Nanobody variants against a thioredoxin-like fold protein

A lone tyrosine, set on a strand among aliphatic and acidic residues, marks the site on this target, a thioredoxin-like fold domain-containing protein from a marine sediment metagenome. All structures and rankings here are computed, and none rests on a measured affinity.

Target sequence: MNETSEENKPERKIIILDSDECPPCEQIKRANKEKIESGEIKVLAVTSDEALELLEKAGAPDKIKYPAALVEDDKGVRVCDIYHSEDITLVACGNEIIAIREPPEEELAIPQPEEPPQSPSH

Starting nanobody (VHH): QLQLVESGGGLVQAGGSMRLSCAASGSISTLMMGWHRQAPGKQRELVAAIFGEIIIYDDSVKGRFTISRDNTKNTVYLQMNSLKVEDTAVYYCARIYFRGSDAGDYWGQGTQVTVSS

Computed backbone of the complex, before any changes:
């Protein structure tokens, strides 16, 4: 039973698409350097074979506004918008917002929920 | 606990405009705030979110809706222009948490927006 830990939640793979002449791309890579170096976040040049294959899997349009991200999980690959302002980086995939760089702890000092997350009824 | 009160909904003709307001009982300047909507028979969906200088819109509303806030009044606004019948829904103001969790999100009863053709 203990050996079945692969039954945990599927992990997301977050991929930053790196485009030439993209100052926001450079800002995002700099802000997330530690996670990129650890492999938690992957960076792919938009012209690489791997990026092109993933974009095809995602059904990406012919023109993509950069900076952009790909998110890969158990439901497939999606093209997502990526936002960065100073110390915060967010990836938005439709209704889903993922913080890959969160604000400093003091901005999160508002009490955390005391119980596990619950789905709202909607 | 942060209290949120939505207002500004009602009936409007297609092509019209409407502004929703969300008054908060406390400071929102360091929070991620947003608007969700739920049409009959559909799941609740994110419409717009604001956090610091970051503004996020659902693709279906880009160019027509504008989210903004007034930190001195602890109020978030949603300006809705060029309204379509498919924008008909109950609109909820919410404090959004970063970790993809639904826990801790609070919203009022929402405000009905009805767009007639």

Numbering runs sequentially along each chain and follows no antibody scheme. In the starting model, the binder's CDR2 residues Phe51, Ile54 and Ile56 cover target Tyr83, Ser85, Ile88, Leu90, Ala92 and Ile97. Binder Met32, Leu46 and Phe98 extend this largely hydrophobic interface. Salt bridges join binder Lys62 to target Asp81 and binder Arg99 to target Glu102. Each step edits the running best, initially this starting design.

Step 1. Isoleucine in place of Ser101 in CDR3 ranks about the same, and is not kept. The serine has no stable partner, and the isoleucine only grazes target Lys9 in a shifted pose, so its added hydrophobic surface probably finds little to bury against.

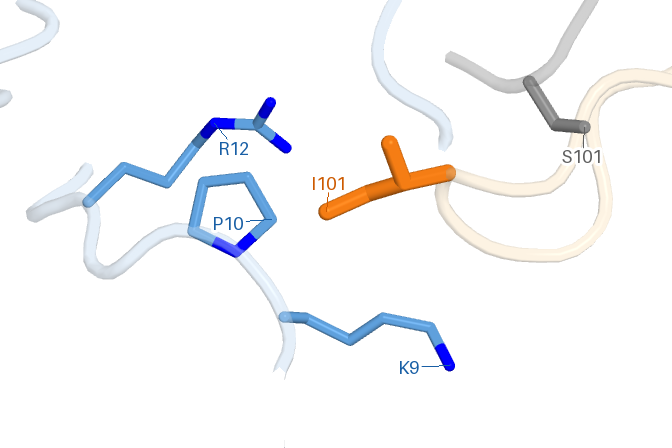
Isoleucine in place of Ser101 near target Lys9, Pro10 and Arg12, with the old binder laid onto the new pose, the old side chain gray, the new one orange and target residues blue. Only one of the repeated predictions is pictured each time, with dashes for its possible hydrogen bonds; a bond that most other predictions lack is treated as absent in the text.

Step 2. With valine in place of Met32 in CDR1 and glutamate in place of Tyr97 in CDR3, predicted affinity falls. The methionine rests against target Leu90 and Ile97, while the tyrosine makes no lasting contact. The variant cannot be placed reliably, so any explanation is tentative: valine may be too short, or glutamate may suit this acidic target poorly. Both edits are dropped.

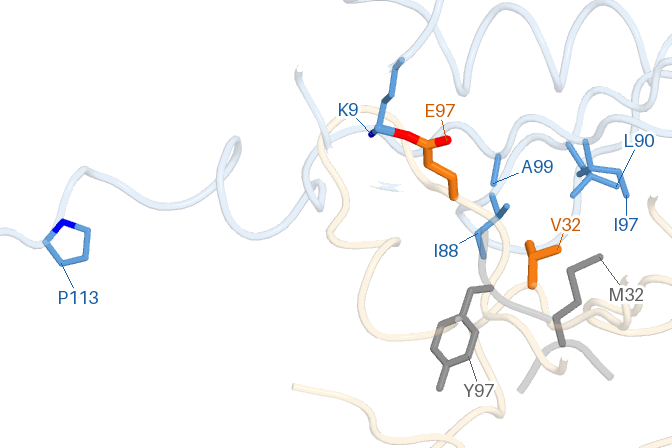
Valine in place of Met32 and glutamate in place of Tyr97, with target residues including Ile88, Leu90, Ile97 and Ala99.

Step 3. Asparagine in place of Phe51 in CDR2 leaves the ranking about level. The ring's packing against target Ile88 gives way to light contact with Ile88 and Pro103. As the binder moves, its Met32 and Ile54 reach target Ile88, while its Leu46, Ile54 and Ile56 lose target Ile97, Leu90 and Ala92 respectively. These changes may offset one another, and the start remains the running best.

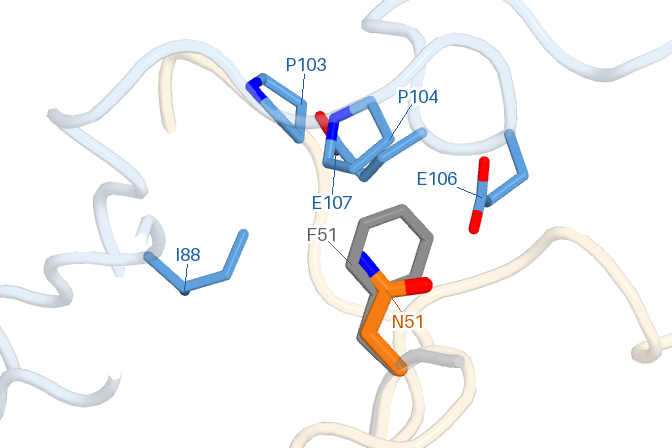
Asparagine in place of Phe51 near target Ile88 and Pro103, with the old binder laid onto the new pose.

Step 4. Phenylalanine in place of Ile56 in CDR2, together with histidine in place of Asp102 in CDR3, is predicted to bind worse. The isoleucine fits against target Tyr83, Ala92 and Ile97, and the aspartate has no regular partner. A rigid ring might crowd that patch, but the variant has no dependable pose and neither edit is tested alone. Neither is kept.

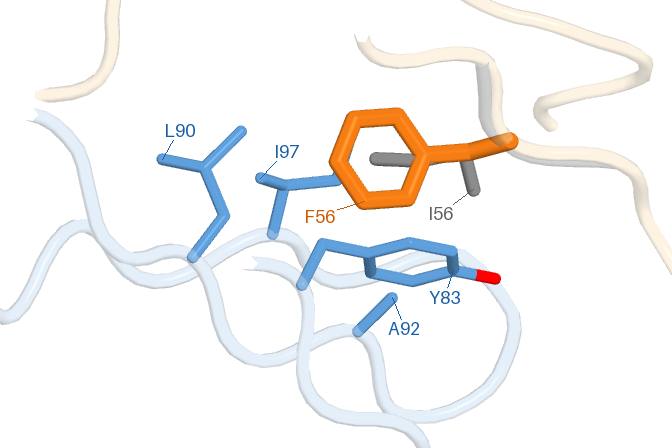
Phenylalanine in place of Ile56 near target Tyr83, Leu90, Ala92 and Ile97, with the variant laid onto the earlier design's pose.

Step 5. Asparagine in place of Ile55 in CDR2 and tyrosine in place of Ser101 in CDR3 bring no clear predicted change. Although the pose moves, binder position 55 only brushes target Tyr83 with either side chain, and binder position 101 stays unengaged. Both seem peripheral in this design, and the running best stands.

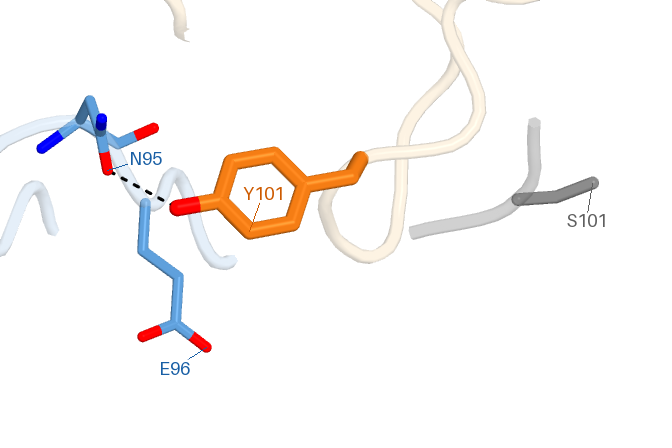
Tyrosine in place of Ser101 near target Asn95 and Glu96, with the old binder laid onto the new pose.

Step 6. Tyrosine in place of Phe51 in CDR2 is a predicted gain, and the variant becomes the running best. The ring still lies against target Ile88, which binder Phe98 now reaches too. The only chemical addition is a hydroxyl, which plausibly suits a spot where hydrophobic strand residues meet polar loops.

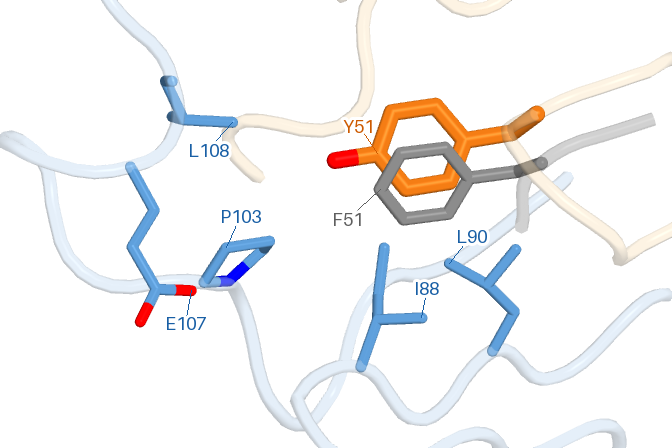
Tyrosine in place of Phe51, with target Ile88, Leu90, Pro103, Glu107 and Leu108.

Step 7. With methionine in place of Thr30 in CDR1 and asparagine in place of Gly104 in CDR3, predicted affinity holds about steady. Neither original residue engages the target consistently, nor does the asparagine. The methionine leans on target Glu107, but a charged residue in the proline-rich tail probably offers little hydrophobic burial. The edits are not carried forward.

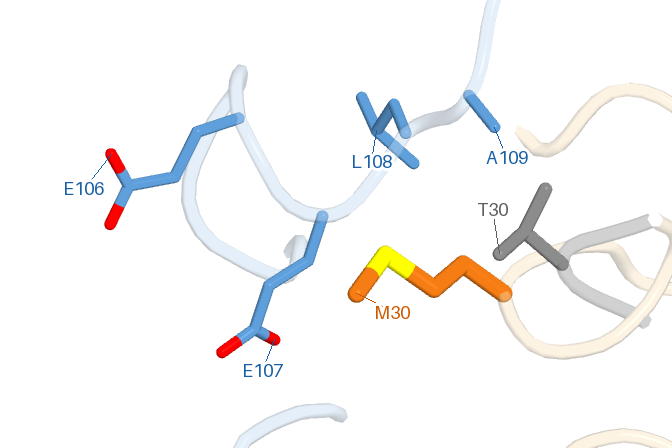
Methionine in place of Thr30, with target Glu106, Glu107, Leu108 and Ala109.

Step 8. Alanine in place of Tyr51 ranks far worse, so the tyrosine stays. Alanine still meets target Ile88, as binder Ile54 now does, but the binder repositions and its Leu46 loses a backbone hydrogen bond to target Asn95. A methyl group offers neither tyrosine's broad surface nor a polar group, and the resulting rearrangement may be costly elsewhere.

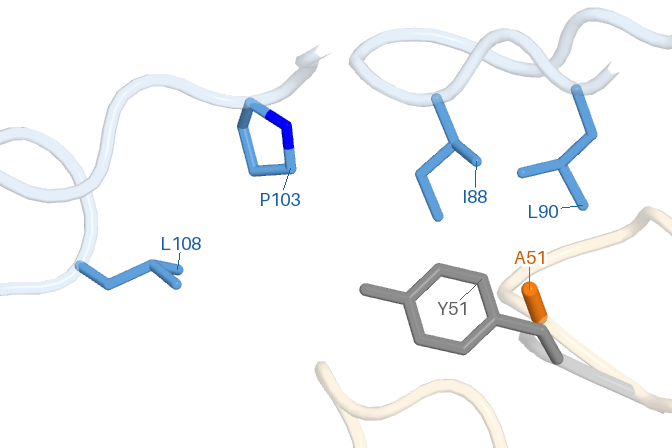
Alanine in place of Tyr51, with target Ile88, Leu90, Pro103 and Leu108.

Step 9. Asparagine in place of Thr30 in CDR1 makes little difference to the ranking and is not kept. The threonine has no settled contact, and the asparagine merely skims target Leu108 in an altered pose. As in step 7, this position appears to contribute little.

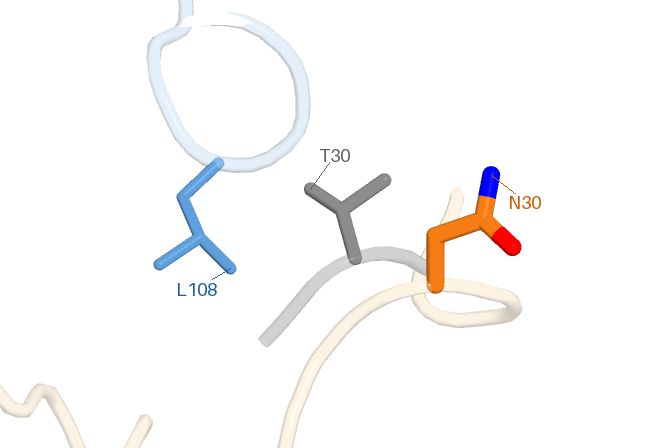
Asparagine in place of Thr30, with target Leu108.

Step 10. Methionine in place of Tyr51 in CDR2 and proline in place of Arg95 in CDR3 give a predicted loss. Methionine keeps the contact with target Ile88 and adds Pro103, but the pose changes and binder Phe98 leaves target Ile88. Neither the arginine nor the proline holds a target contact. The missing phenol ring or a backbone constrained by proline could be responsible, and both edits are dropped.

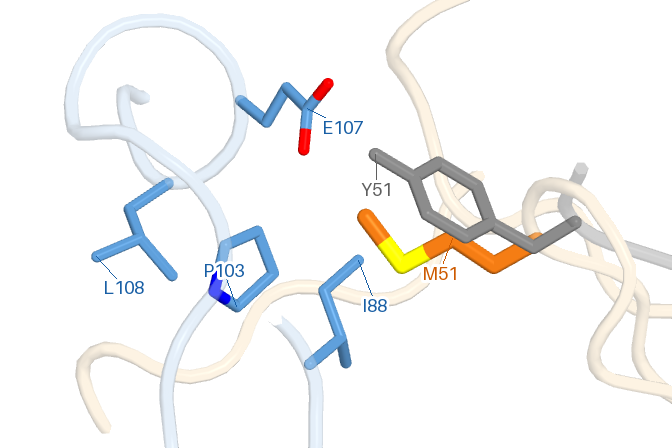
Methionine in place of Tyr51, with target Ile88, Pro103, Glu107 and Leu108.

Step 11. The variant with tyrosine in place of Phe98 and glycine in place of Asp105, both in CDR3, ranks worse. The phenylalanine spans target Ile88, Ala99 and Pro103, whereas tyrosine retains only Ala99 as the binder moves. Binder Arg99 gains a salt bridge to target Glu105, and binder position 105 remains unengaged. A hydroxyl may be unwelcome on this nonpolar patch, though glycine could also loosen the loop. The running best is unchanged.

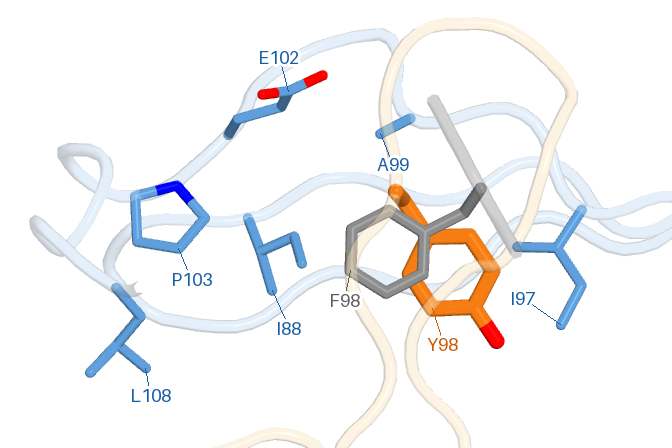
Tyrosine in place of Phe98, with target residues including Ile88, Ile97, Ala99 and Pro103.

Step 12. With lysine in place of Tyr51 in CDR2 and alanine in place of Tyr106 in CDR3, predicted affinity falls sharply. Lysine still lies against target Ile88 in a displaced pose, but a flexible, charged chain may be a poor substitute for the ring. Binder position 106 has no persistent contact either way, so any effect there is probably indirect. Neither edit is retained.

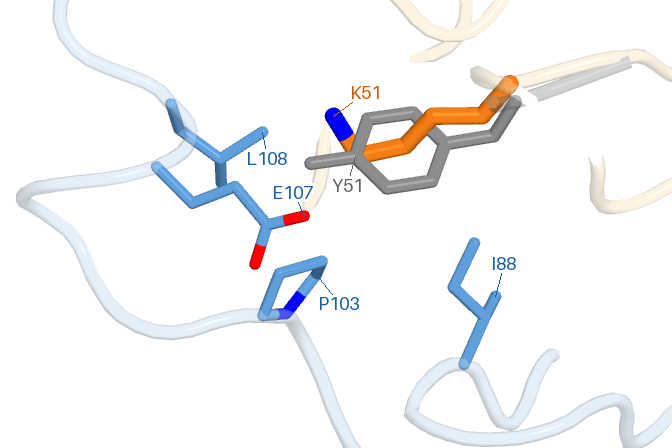
Lysine in place of Tyr51 near target Ile88 and Pro103, with the old binder laid onto the new pose.

Step 13. Lysine in place of Gly52 in CDR2, together with tyrosine in place of Asp105 in CDR3, is predicted to bind better, and both edits enter the running best. Neither old residue has a stable partner. The lysine forms a salt bridge with target Asp87, and the tyrosine lightly touches target Asn95. In the adjusted pose, binder Tyr51 rests against target Asp87, binder Glu45 meets target Asn95, and binder Phe98 trades target Ile88 for Ile97. The salt bridge is an attractive explanation, but both edits make the binder less negative against an acidic target, and their shares cannot be separated.

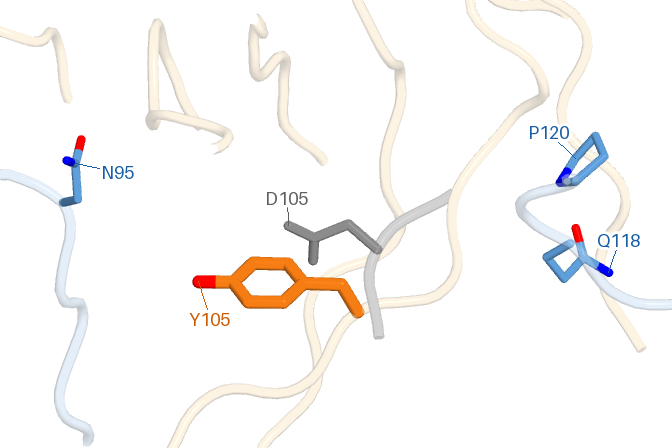
Tyrosine in place of Asp105, with target Asn95, Gln118 and Pro120.

Step 14. Phenylalanine in place of Tyr97 in CDR3 ranks about level with the running best and is not adopted. A faint contact with target Glu106 becomes equally faint contact with Leu108 and Ala109, while a change in pose brings binder Ala103 onto target Ile97. This hydroxyl appears dispensable.

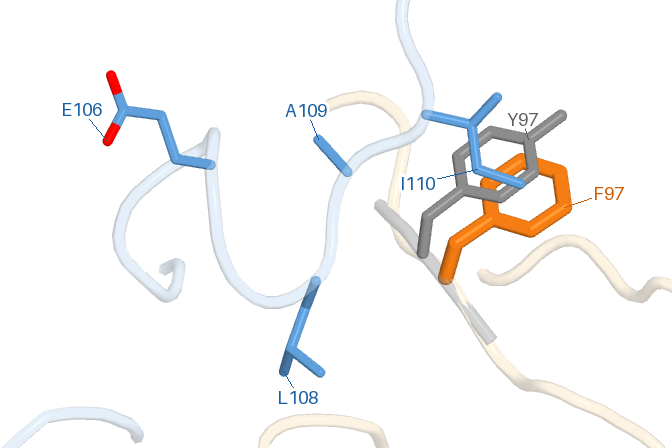
Phenylalanine in place of Tyr97, with target Glu106, Leu108, Ala109 and Ile110.

Step 15. Arginine in place of Thr30 in CDR1 and histidine in place of Ile54 in CDR2 produce a large predicted loss. The isoleucine lies along target Tyr83, His84 and Ser85, of which histidine keeps only Ser85. The binder shifts, its Met32 leaves target Ile97, and its Leu46 loses the backbone hydrogen bond to target Asn95. Binder position 30 stays unengaged, making the lost aliphatic packing the likelier cause, although no variant isolates it. Both edits are dropped.

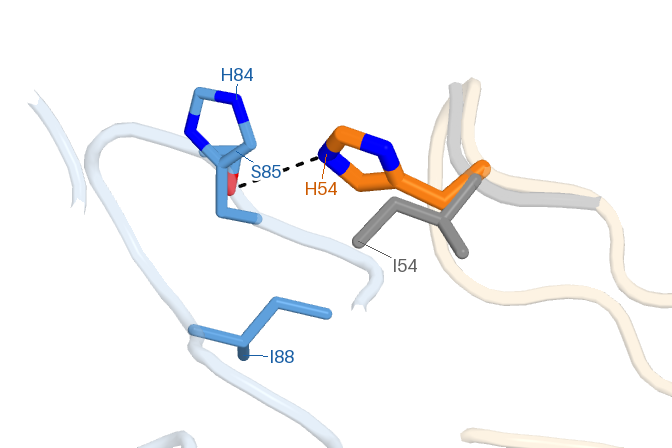
Histidine in place of Ile54 near target His84, Ser85 and Ile88, with the old binder laid onto the new pose.

Step 16. With alanine in place of Tyr97 and methionine in place of Tyr105, both in CDR3, the design ranks worse and is set aside. The tyrosines' glancing contacts with target Glu106 and Asn95 disappear, and the methionine settles on target Ile97. The new pose adds contacts, including a salt bridge from binder Arg99 to target Glu102. However, binder Tyr51 loses its hydrogen bond and packing with target Asp87, and binder Glu45 leaves target Asn95. Those losses may outweigh the additions.

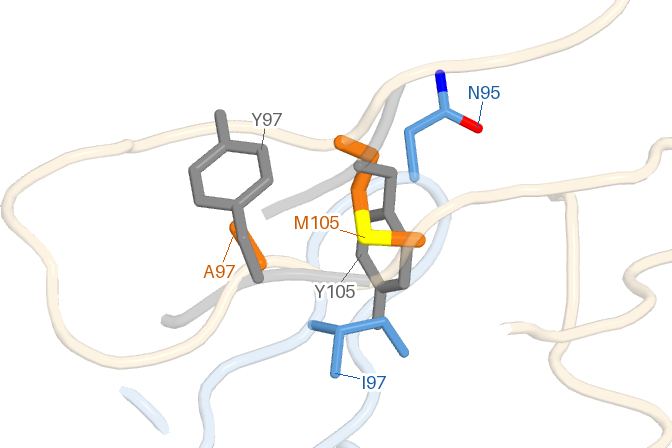
Methionine in place of Tyr105 and alanine in place of Tyr97, with target Asn95 and Ile97 and the old binder laid onto the new pose.

Step 17. Arginine in place of Ile56 in CDR2 is predicted to bind worse, so the isoleucine stays. Arginine preserves the packing against target Tyr83 and adds packing against Ala92, a salt bridge to Asp81, and hydrogen bonds to Tyr83 and the Gly94 backbone. These richer contacts do not explain the result. The cost of stripping water from a charged group may contribute, as may the shift that separates binder Glu45 from target Asn95.

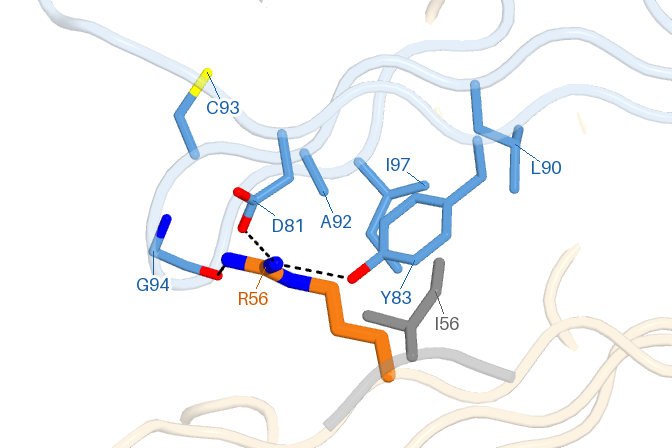
Arginine in place of Ile56, with target residues including Asp81, Tyr83, Ala92 and Gly94.

The overall best is the design from step 13, carrying tyrosine in place of Phe51, lysine in place of Gly52 and tyrosine in place of Asp105. It ranks far better than the start, and its interface is predicted with moderate confidence.

Final nanobody: QLQLVESGGGLVQAGGSMRLSCAASGSISTLMMGWHRQAPGKQRELVAAIYKEIIIYDDSVKGRFTISRDNTKNTVYLQMNSLKVEDTAVYYCARIYFRGSDAGYYWGQGTQVTVSS

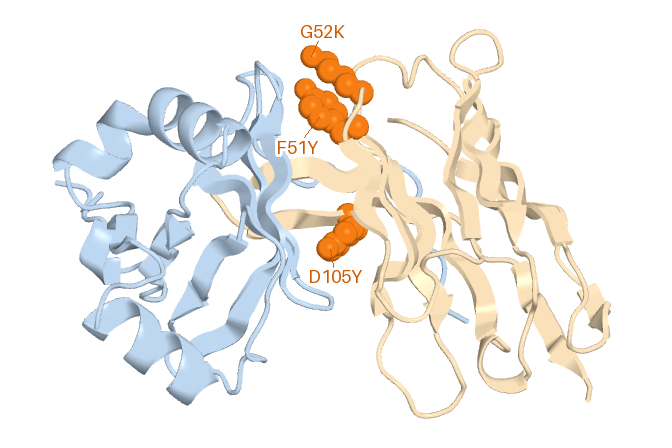
The whole final complex, with the target pale blue, the binder pale orange and the side chains that differ from the start as orange spheres.

The predictions favor a binder that covers the target's strands with hydrophobic side chains and meets the neighboring Asp87 with polar ones. Tyrosine is the best residue tried at binder position 51, where it lies against target Ile88 and, in the final model, hydrogen bonds to target Asp87. Lysine at binder position 52 pairs with that same aspartate and is favored jointly with tyrosine at 105. Isoleucines at binder positions 54 and 56 suit the surface around target Tyr83, while binder Met32 and Phe98 cover target Leu90 and Ile97, though the evidence for positions 32, 54 and 98 comes from paired edits. The framework also takes part, through the backbone hydrogen bond from binder Leu46 to target Asn95.

On the binder, the predictions argue most directly against alanine at 51 and arginine at 56. With less certainty, they disfavor a shorter side chain at 32, methionine or lysine at 51, histidine at 54, a ring at 56, loss of the ring at 97 and a hydroxyl at 98. Edits at 30 and 101 bring no predicted gain. Extra contacts, even salt bridges, appear to be worth little when they come at the expense of the existing fit around target Asp87, Ile88 and Asn95.